# Mutating a minibinder against a phage portal protein

The target is a phage portal protein: MSSLKAFLNPIQTENREVFISDRFQENGEKVPFVIRPISQDENETIIRKHTKKDKKKENEYFDRVAYNQDLVSTAVVEPDLKSDELQRAYGVIGESKLLAKMLYVGEYADLMKEVQELSGLDKDINDDIEEAKN

The starting binder is: GSEQARAIARFLRSRGTRFLLIMQKQFAEELEADIAKGKISQNTKENTIFLAMQLRAAGLKEAAKAVLRYLFS

The predicted pose of the binder on its target:
């Protein structure tokens, strides 16, 4: 049972505080975003959600932009993107729309990178890229 | 080139990885179109690297490396 116990009680990867922008402050102190790792089951669900089907069901395409927006918003634990008060303040409905309204382009890209890194989605990709270039 | 893309597609079909096949087909077409124009756009580069990441996550490391080799020739 020794190997079974390890898989029944895995050590969970901790949430990560990320300071995306100095624009978010409370009492003059920077407030970080908090993100969580995304499971493979969640990743596959988001991929399926953003694979469009035509009327004939033969021409499907994957919307990488919509996938990325959903992935990043799903990973954000703080701020609470589901907050009605927060969504109303930015004049939007929906978690991913709130995040896209809240962040400048570069801030969004930085958050995306942190989410991918925390979940290991980009593991070893840079090494493989460098190998492919040579 | 397009021989590599077809080989990857045959491999994905034999494995039954439906969503990866959709991605591979779509992104290979985009990459081939950019190569034909003589310019690979940043979006095409990002899409291709994304495919490689998803292939690796699915345990298909050799396919991921093949995709990256095609991108960077």
């Amino acid at each position: 049972m020794s190997s079974l116990k390890a898989f029944l009680n895995p050590i969970q990867t901790e949430n990560r505080e990320v300071f995306i922008s100095d624009r978010f402050q409370e009492n003059g102190e920077k407030v970080p975003f908090v993100i969580r790792p995304i499971s493979q089951d969640e990743n596959e669900t988001i991929i399926r959600k953003h694979t469009k089907k035509d009327k004939k069901k033969e021409n499907e395409y994957f919307d990488r932009v919509a996938y990325n927006q959903d992935l990043v918003s799903t990973a954000v634990v703080e701020p609470d993107l589901k907050s009605d008060e927060l969504q109303r303040a930015y004049g939007v409905i929906g978690e991913s729309k709130l995040l896209a309204k809240m962040l400048y382009v570069g801030e969004y890209a930085d958050l995306m990178k942190e989410v991918q890194e925390l979940s290991g989605l980009d593991k070893d990709i840079n090494d493989d890229i460098e190998e492919a270039k040579n | 080139g397009s021989e590599q893309a077809r080989a990857i597609a045959r491999f994905l079909r034999s494995r039954g990885t439906r969503f990866l096949l959709i991605m591979q087909k779509q992104f290979a077409e985009e990459l081939e179109a950019d190569i034909a124009k003589g310019k690979i756009s940043q979006n095409t580069k990002e899409n291709t690297i994304f495919l490689a990441m998803q292939l690796r996550a699915a345990g298909l490391k050799e396919a991921a490396k093949a995709v990256l080799r095609y991108l960077f020739s």

All structures and binding outcomes here are computer predictions, not measurements.

## Design 1

Is the predicted effect of binder mutations A52R, R56M and F72L on affinity enhancing, neutral or detrimental? Strongly detrimental. The binder can no longer be placed reliably. Methionine cannot keep R56's salt bridges to target D124 and D128, and leucine offers less surface than F72 to target I129, A132 and K133. Either loss may contribute.

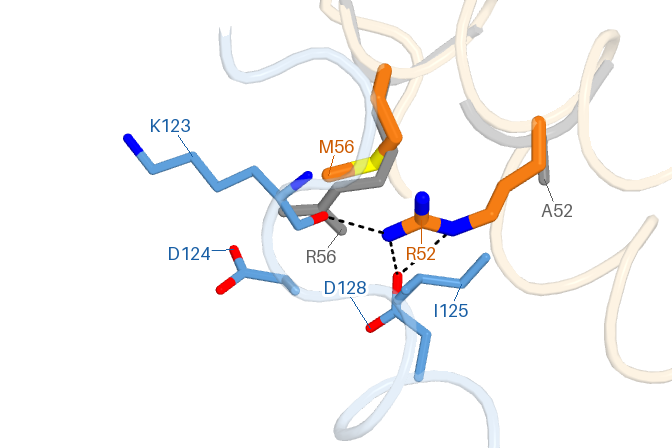
A52R and R56M near target K123, D124, I125 and D128, with old side chains gray, new ones orange and target residues blue. The close-ups each come from a single predicted structure, whose polar contacts are dashed; the discussion ignores those that don't recur across predictions.

## Design 2

Would you expect F19Y, N47H, A57P and R69V to destabilise the complex? Yes, probably severely. No dependable binding arrangement emerges. Proline may disrupt binder helix 3, while replacing N47 risks its hydrogen bond to target R64.

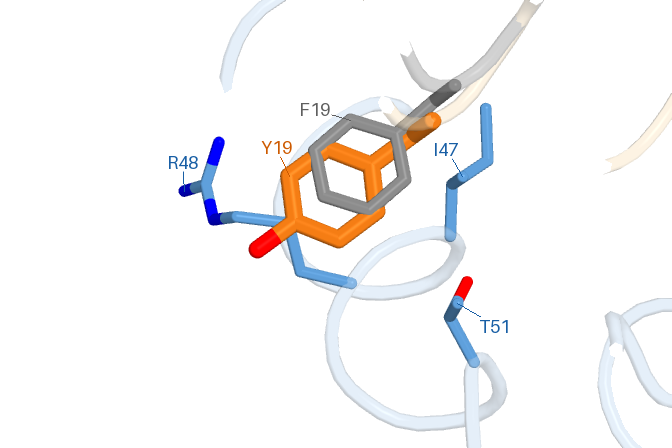
F19Y beside target I47, R48 and T51.

## Design 3

Hypothetically, would F19Q and A57I make binding worse or better? Better, by prediction. Binder Q19 keeps phenylalanine's contacts with target I47 and R48 and adds a hydrogen bond to T51. Binder I57 rests against target L121, which alanine only grazes. Both the polar pairing and the fuller hydrophobic contact may help. This becomes the parent sequence for further mutations.

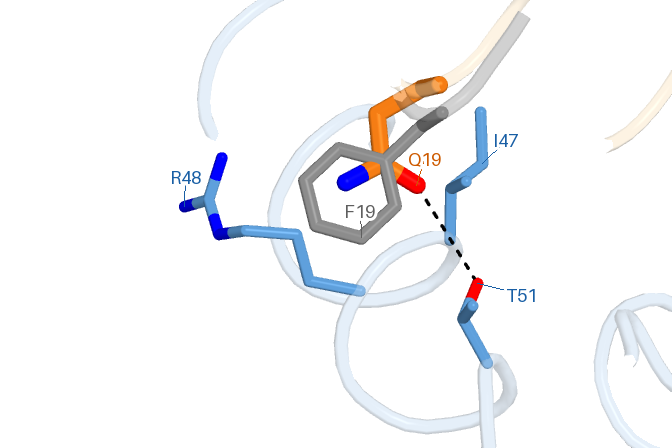
F19Q beside target I47, R48 and T51.

## Design 4

Relative to the parent sequence, would R10D, K25E and M53R be expected to raise or lower binding? Lower it sharply, most likely. Binder M53 lies against target L121, D122 and I125; arginine keeps only L121, hydrogen-bonding to its backbone. That narrower contact may be costly, though binder positions 10 and 25, which lack steady target contacts, could act indirectly.

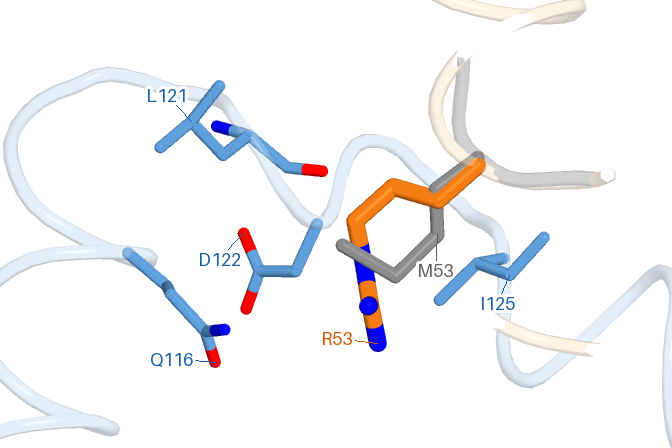
M53R near target L121, D122 and I125.

## Design 5

After R56V and L68I, how well is the binder predicted to bind? Far less well than before. Its position on the target becomes uncertain. Valine cannot reproduce R56's salt bridges to target D124 and D128, and isoleucine reshapes a side chain touching target D128 and I129. Their effects cannot be separated here.

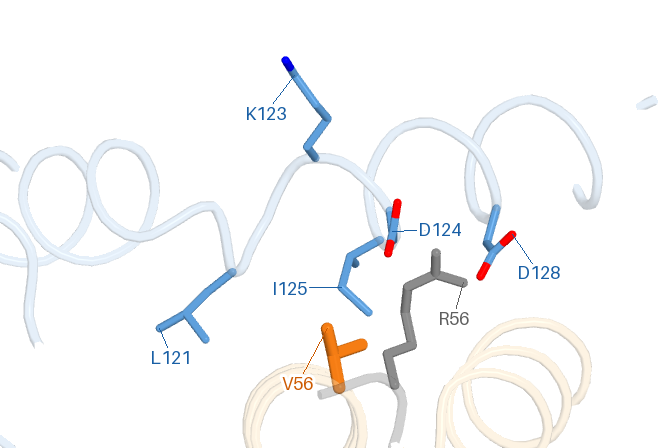
R56V near target K123, D124 and D128.

## Design 6

Are R56Y and I57V enhancing, neutral or detrimental for predicted affinity? Detrimental. Binder Y56 touches target I125 and hydrogen-bonds to D128, but gives up arginine's salt bridges and its bond to the target K123 backbone. The smaller V57 still meets target L121. The new contacts apparently do not repay the losses.

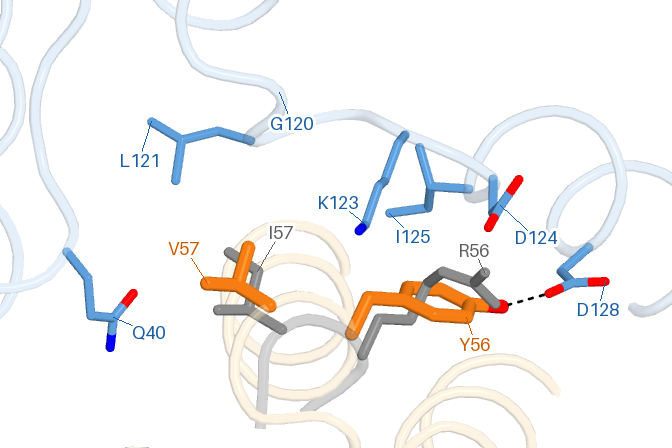
R56Y and I57V near target L121, K123, I125 and D128.

## Design 7

Would you expect M23W, Q26V, Q54L and R56N to destabilise the complex? Yes, it is likely much less stable, and its geometry is unresolved. Tryptophan may crowd the space M23 fills against target I47 and F62. Valine also lacks the amide through which binder Q26 bonds to the target F62 backbone.

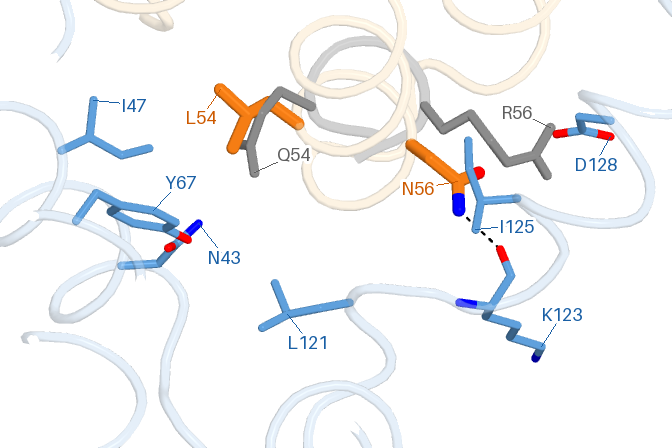
R56N and Q54L near target N43, Y67, K123 and D128.

## Design 8

Hypothetically, would Q26H, F50H, I57L and R69M make binding worse or better? Much worse, by prediction. Binder H26 keeps target Y61 but loses F62, including the backbone hydrogen bond. Binder H50 still meets target F62, R64 and Y67, though its more polar ring may suit that largely aromatic patch less well. Binder positions 57 and 69 keep their partners.

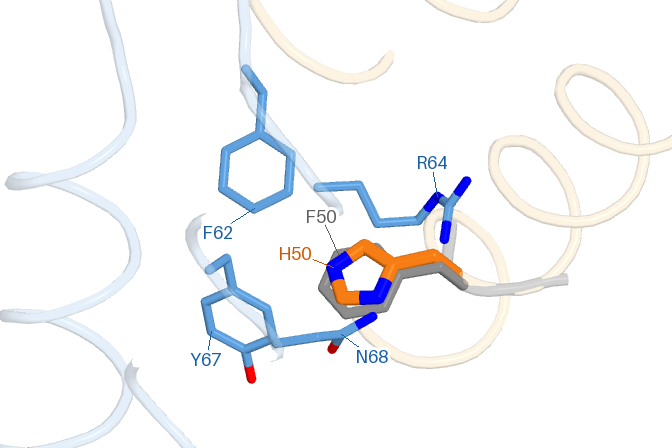
F50H beside target F62, R64 and Y67.

## Design 9

Would Q19N, N47R and Q54H be expected to raise or lower binding? Lower it greatly, most likely. No clear docking position is found. The shorter N19 may miss glutamine's hydrogen bond to target T51, and N47R puts a positive charge where asparagine bonds to the positive target R64.

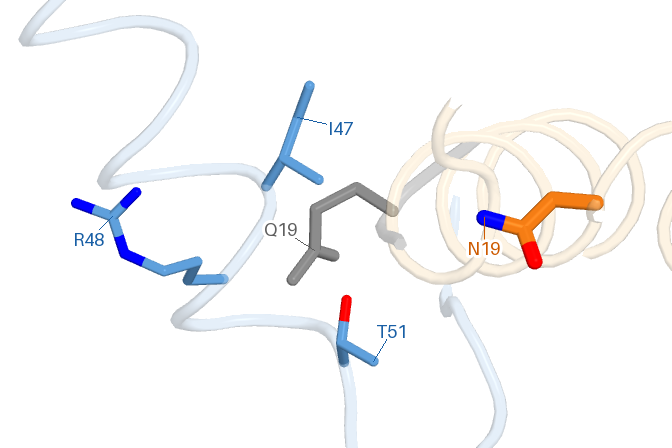
Q19N overlaid on the parent pose, near target I47, R48 and T51.

## Design 10

After Q26R, F50L and A52P, how well is the binder expected to bind? Far less well, with no reliable placement. The mutations replace both binder Q26 and F50 around target F62 and put proline inside helix 3, so lost fit and a distorted helix are both plausible.

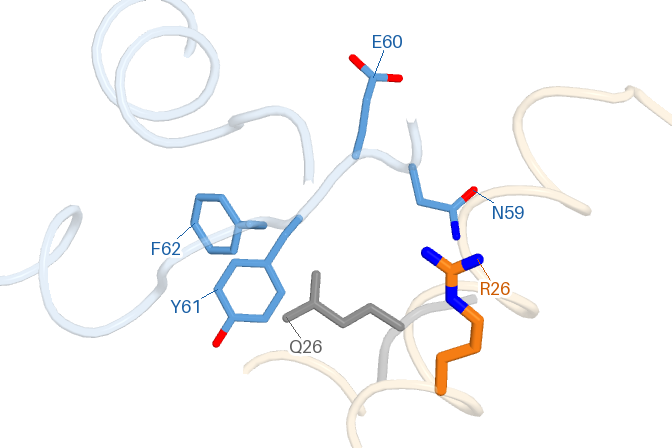
Q26R overlaid on the parent pose, near target E60, Y61 and F62.

## Design 11

Is the predicted effect of Q19D, K25E, M53R and R56V enhancing, neutral or detrimental? Enhancing, and this becomes the parent sequence. Binder D19 trades the hydrogen bond to target T51 for a salt bridge with R48. Binder R53 touches target D122 and I125 and takes over R56's bond to the target K123 backbone, while V56 leans against K123.

M53R and R56V each appear in an earlier losing design. Together they may work by relocating an arginine, leaving one at this patch instead of two or none, although D19 may share the credit.

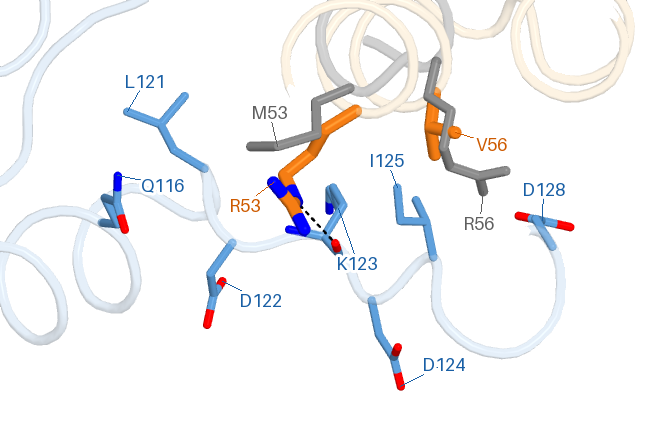
M53R and R56V near target D122, K123, I125 and D128.

## Design 12

Would you expect D19I and Q24F to destabilise the complex? Yes, it is likely destabilised. Isoleucine loses the salt bridge to target R48 and only brushes that patch. Binder position 24 has no steady target contact before or after, making the lost charge pair the likelier cause.

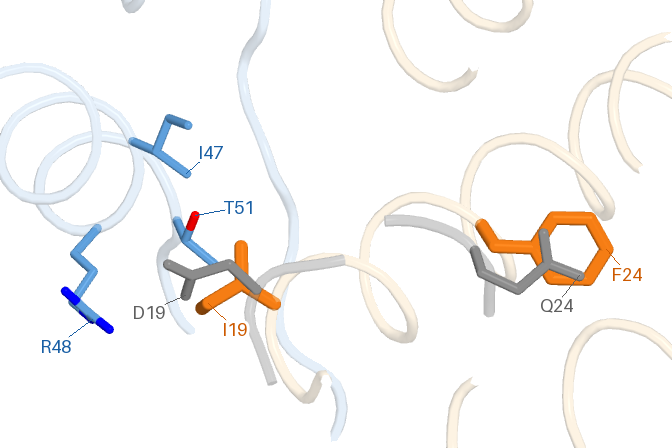
D19I and Q24F, with target I47, R48 and T51.

## Design 13

Hypothetically, would R18A, I22F, Q26N and E29D make binding worse or better? Much worse, with an uncertain modelled complex. Alanine removes R18's salt bridge to target E60. Phenylalanine may crowd I22's site against target T51 and E60, and asparagine may fall short of the target F62 backbone.

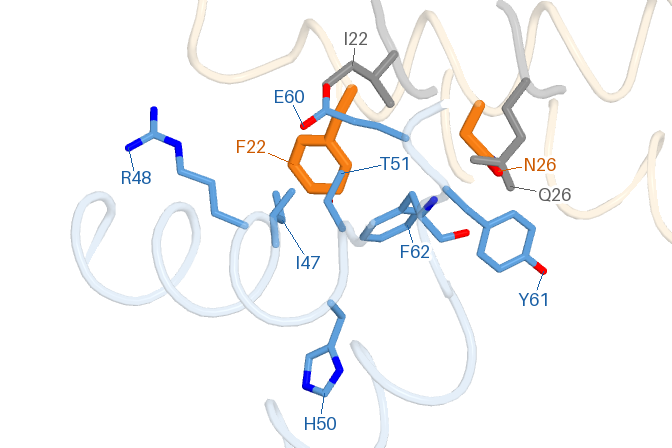
Q26N and I22F overlaid on the parent pose, near target T51, E60, Y61 and F62.

## Design 14

Relative to the parent sequence, would E46P, Q54L, I57V and K65M raise or lower predicted binding? Lower it steeply. No trustworthy arrangement remains. Proline removes E46's salt bridge to target R64 and may strain binder helix 3, while valine offers less surface than I57 to target L121 and K123.

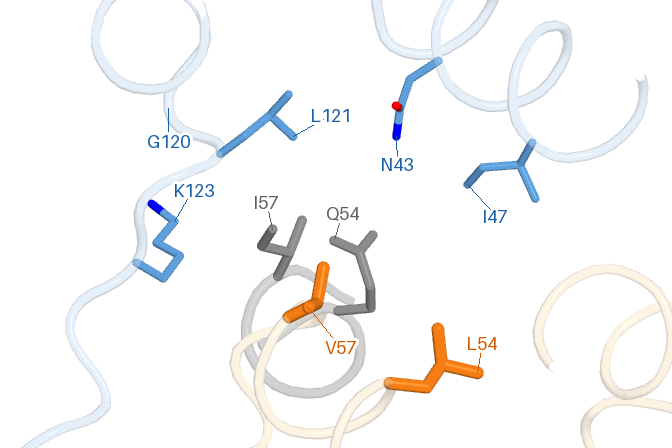
I57V and Q54L overlaid on the parent pose, near target N43, I47, L121 and K123.

## Design 15

After R18H, Q26A, F27T and F72I, how well is the binder predicted to bind? Far less well, and where it sits is unclear. Several contacts are at risk together: binder R18 with target E60, binder Q26 with target F62, and binder F72 with target I129, A132 and K133.

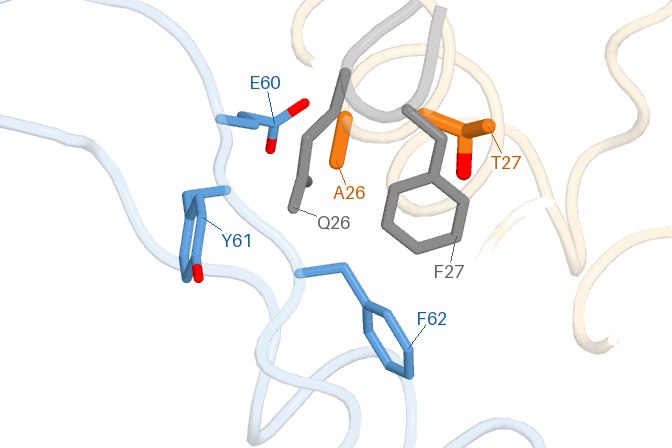
Q26A and F27T overlaid on the parent pose, near target E60, Y61 and F62.

## Design 16

Are I49S, Q54E, K65L and L68D enhancing, neutral or detrimental for computed affinity? Strongly detrimental, leaving no credible placement. The first three positions only graze the target in the parent. Binder L68, however, lies against target D128 and I129, where aspartate would plausibly bring charge repulsion and lose hydrophobic contact.

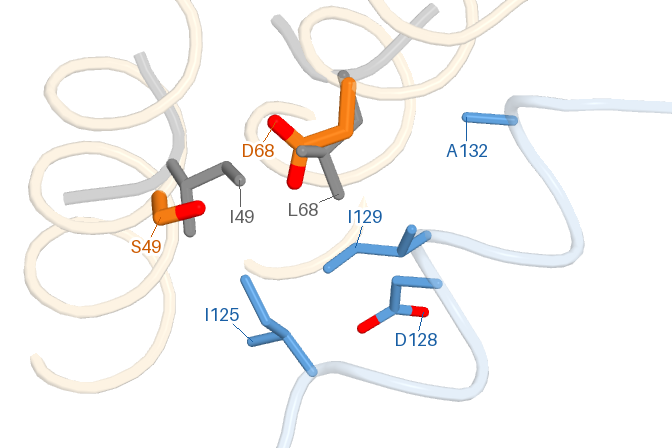
L68D and I49S overlaid on the parent pose, near target I125, D128 and I129.

## Design 17

Would you expect N47H, F50G and I57A to destabilise the complex? Yes, probably greatly. The interface cannot be modelled with confidence. Glycine removes the ring facing target F62, R64 and Y67, alanine shortens the reach toward target L121, and histidine may disturb N47's bond to target R64.

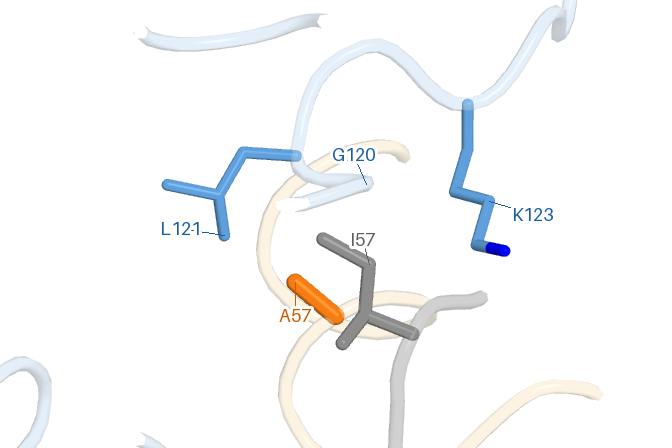
I57A overlaid on the parent pose, near target G120, L121 and K123.

## Design 18

Hypothetically, would R10D, T17N and L68I make binding worse or better? Better, by prediction, and this becomes the parent sequence. Binder I68 keeps leucine's contacts with target D128 and I129 and adds I125. Binder positions 10 and 17 make no steady target contact, so improved hydrophobic fit is a plausible cause. Any benefit seems to depend on context, since design 5 also carries L68I.

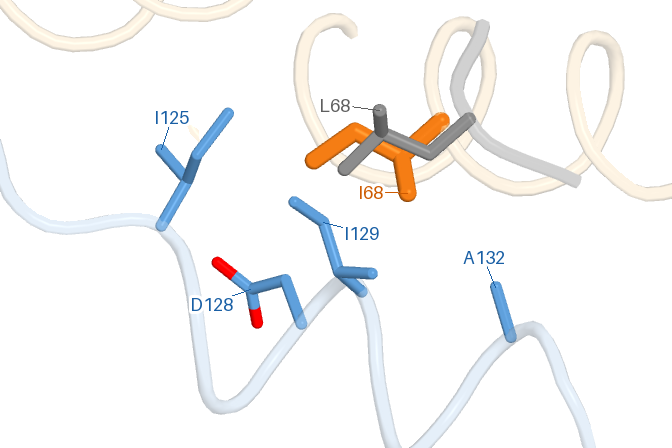
L68I beside target I125, D128 and I129.

## Design 19

Would Q26Y, N43Y, V56W and I68K be expected to raise or lower binding? Lower it substantially, most likely. The binder finds no well-defined position. The tyrosines replace amides that hydrogen-bond to target F62 and R64, tryptophan may crowd target K123, and lysine brings charge toward the hydrophobic target I125 and I129.

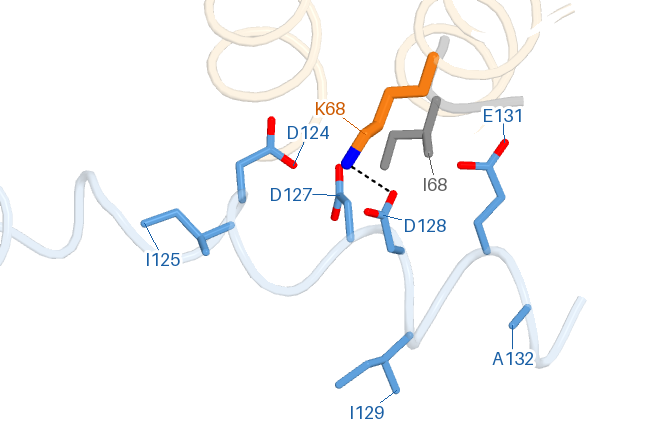
I68K near target I125, D128 and I129.

## What the predictions favor

The best overall is design 18, predicted to bind far better than the start: GSEQARAIADFLRSRGNRDLLIMQEQFAEELEADIAKGKISQNTKENTIFLARQLVIAGLKEAAKAVIRYLFS

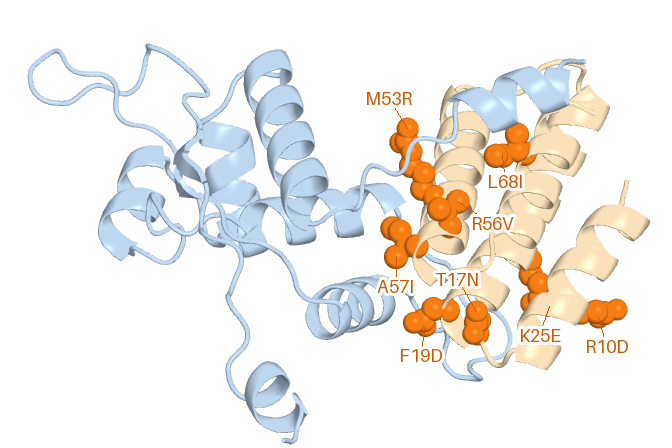
The final complex, with the target pale blue, the binder pale orange and side chains that differ from the start as orange spheres.

It carries R10D, T17N, F19D, K25E, M53R, R56V, A57I and L68I. Because mutations arrive in groups, each position's preference is an inference.

On binder helix 2, the predictions favor complementary charges: R18 for target E60 and D19 for target R48. Hydrophobic I22 and M23 cover target T51, I47 and F62, while binder Q26 bonds to the F62 backbone. Every design replacing Q26 fares far worse.

On binder helix 3, they favor polar N43, E46 and N47 around target R64, with aromatic F50 against target F62 and Y67. The target loop from L121 to I125 suits one arginine bonding to its backbone, supported by branched hydrophobic side chains, here binder R53, V56 and I57. On helix 4, hydrophobic I68 and F72 cover target I125, I129 and A132.

The predictions argue against proline in binder helix 3, charge at position 68, smaller replacements for F50 or F72, and disturbing the polar contacts around target R64.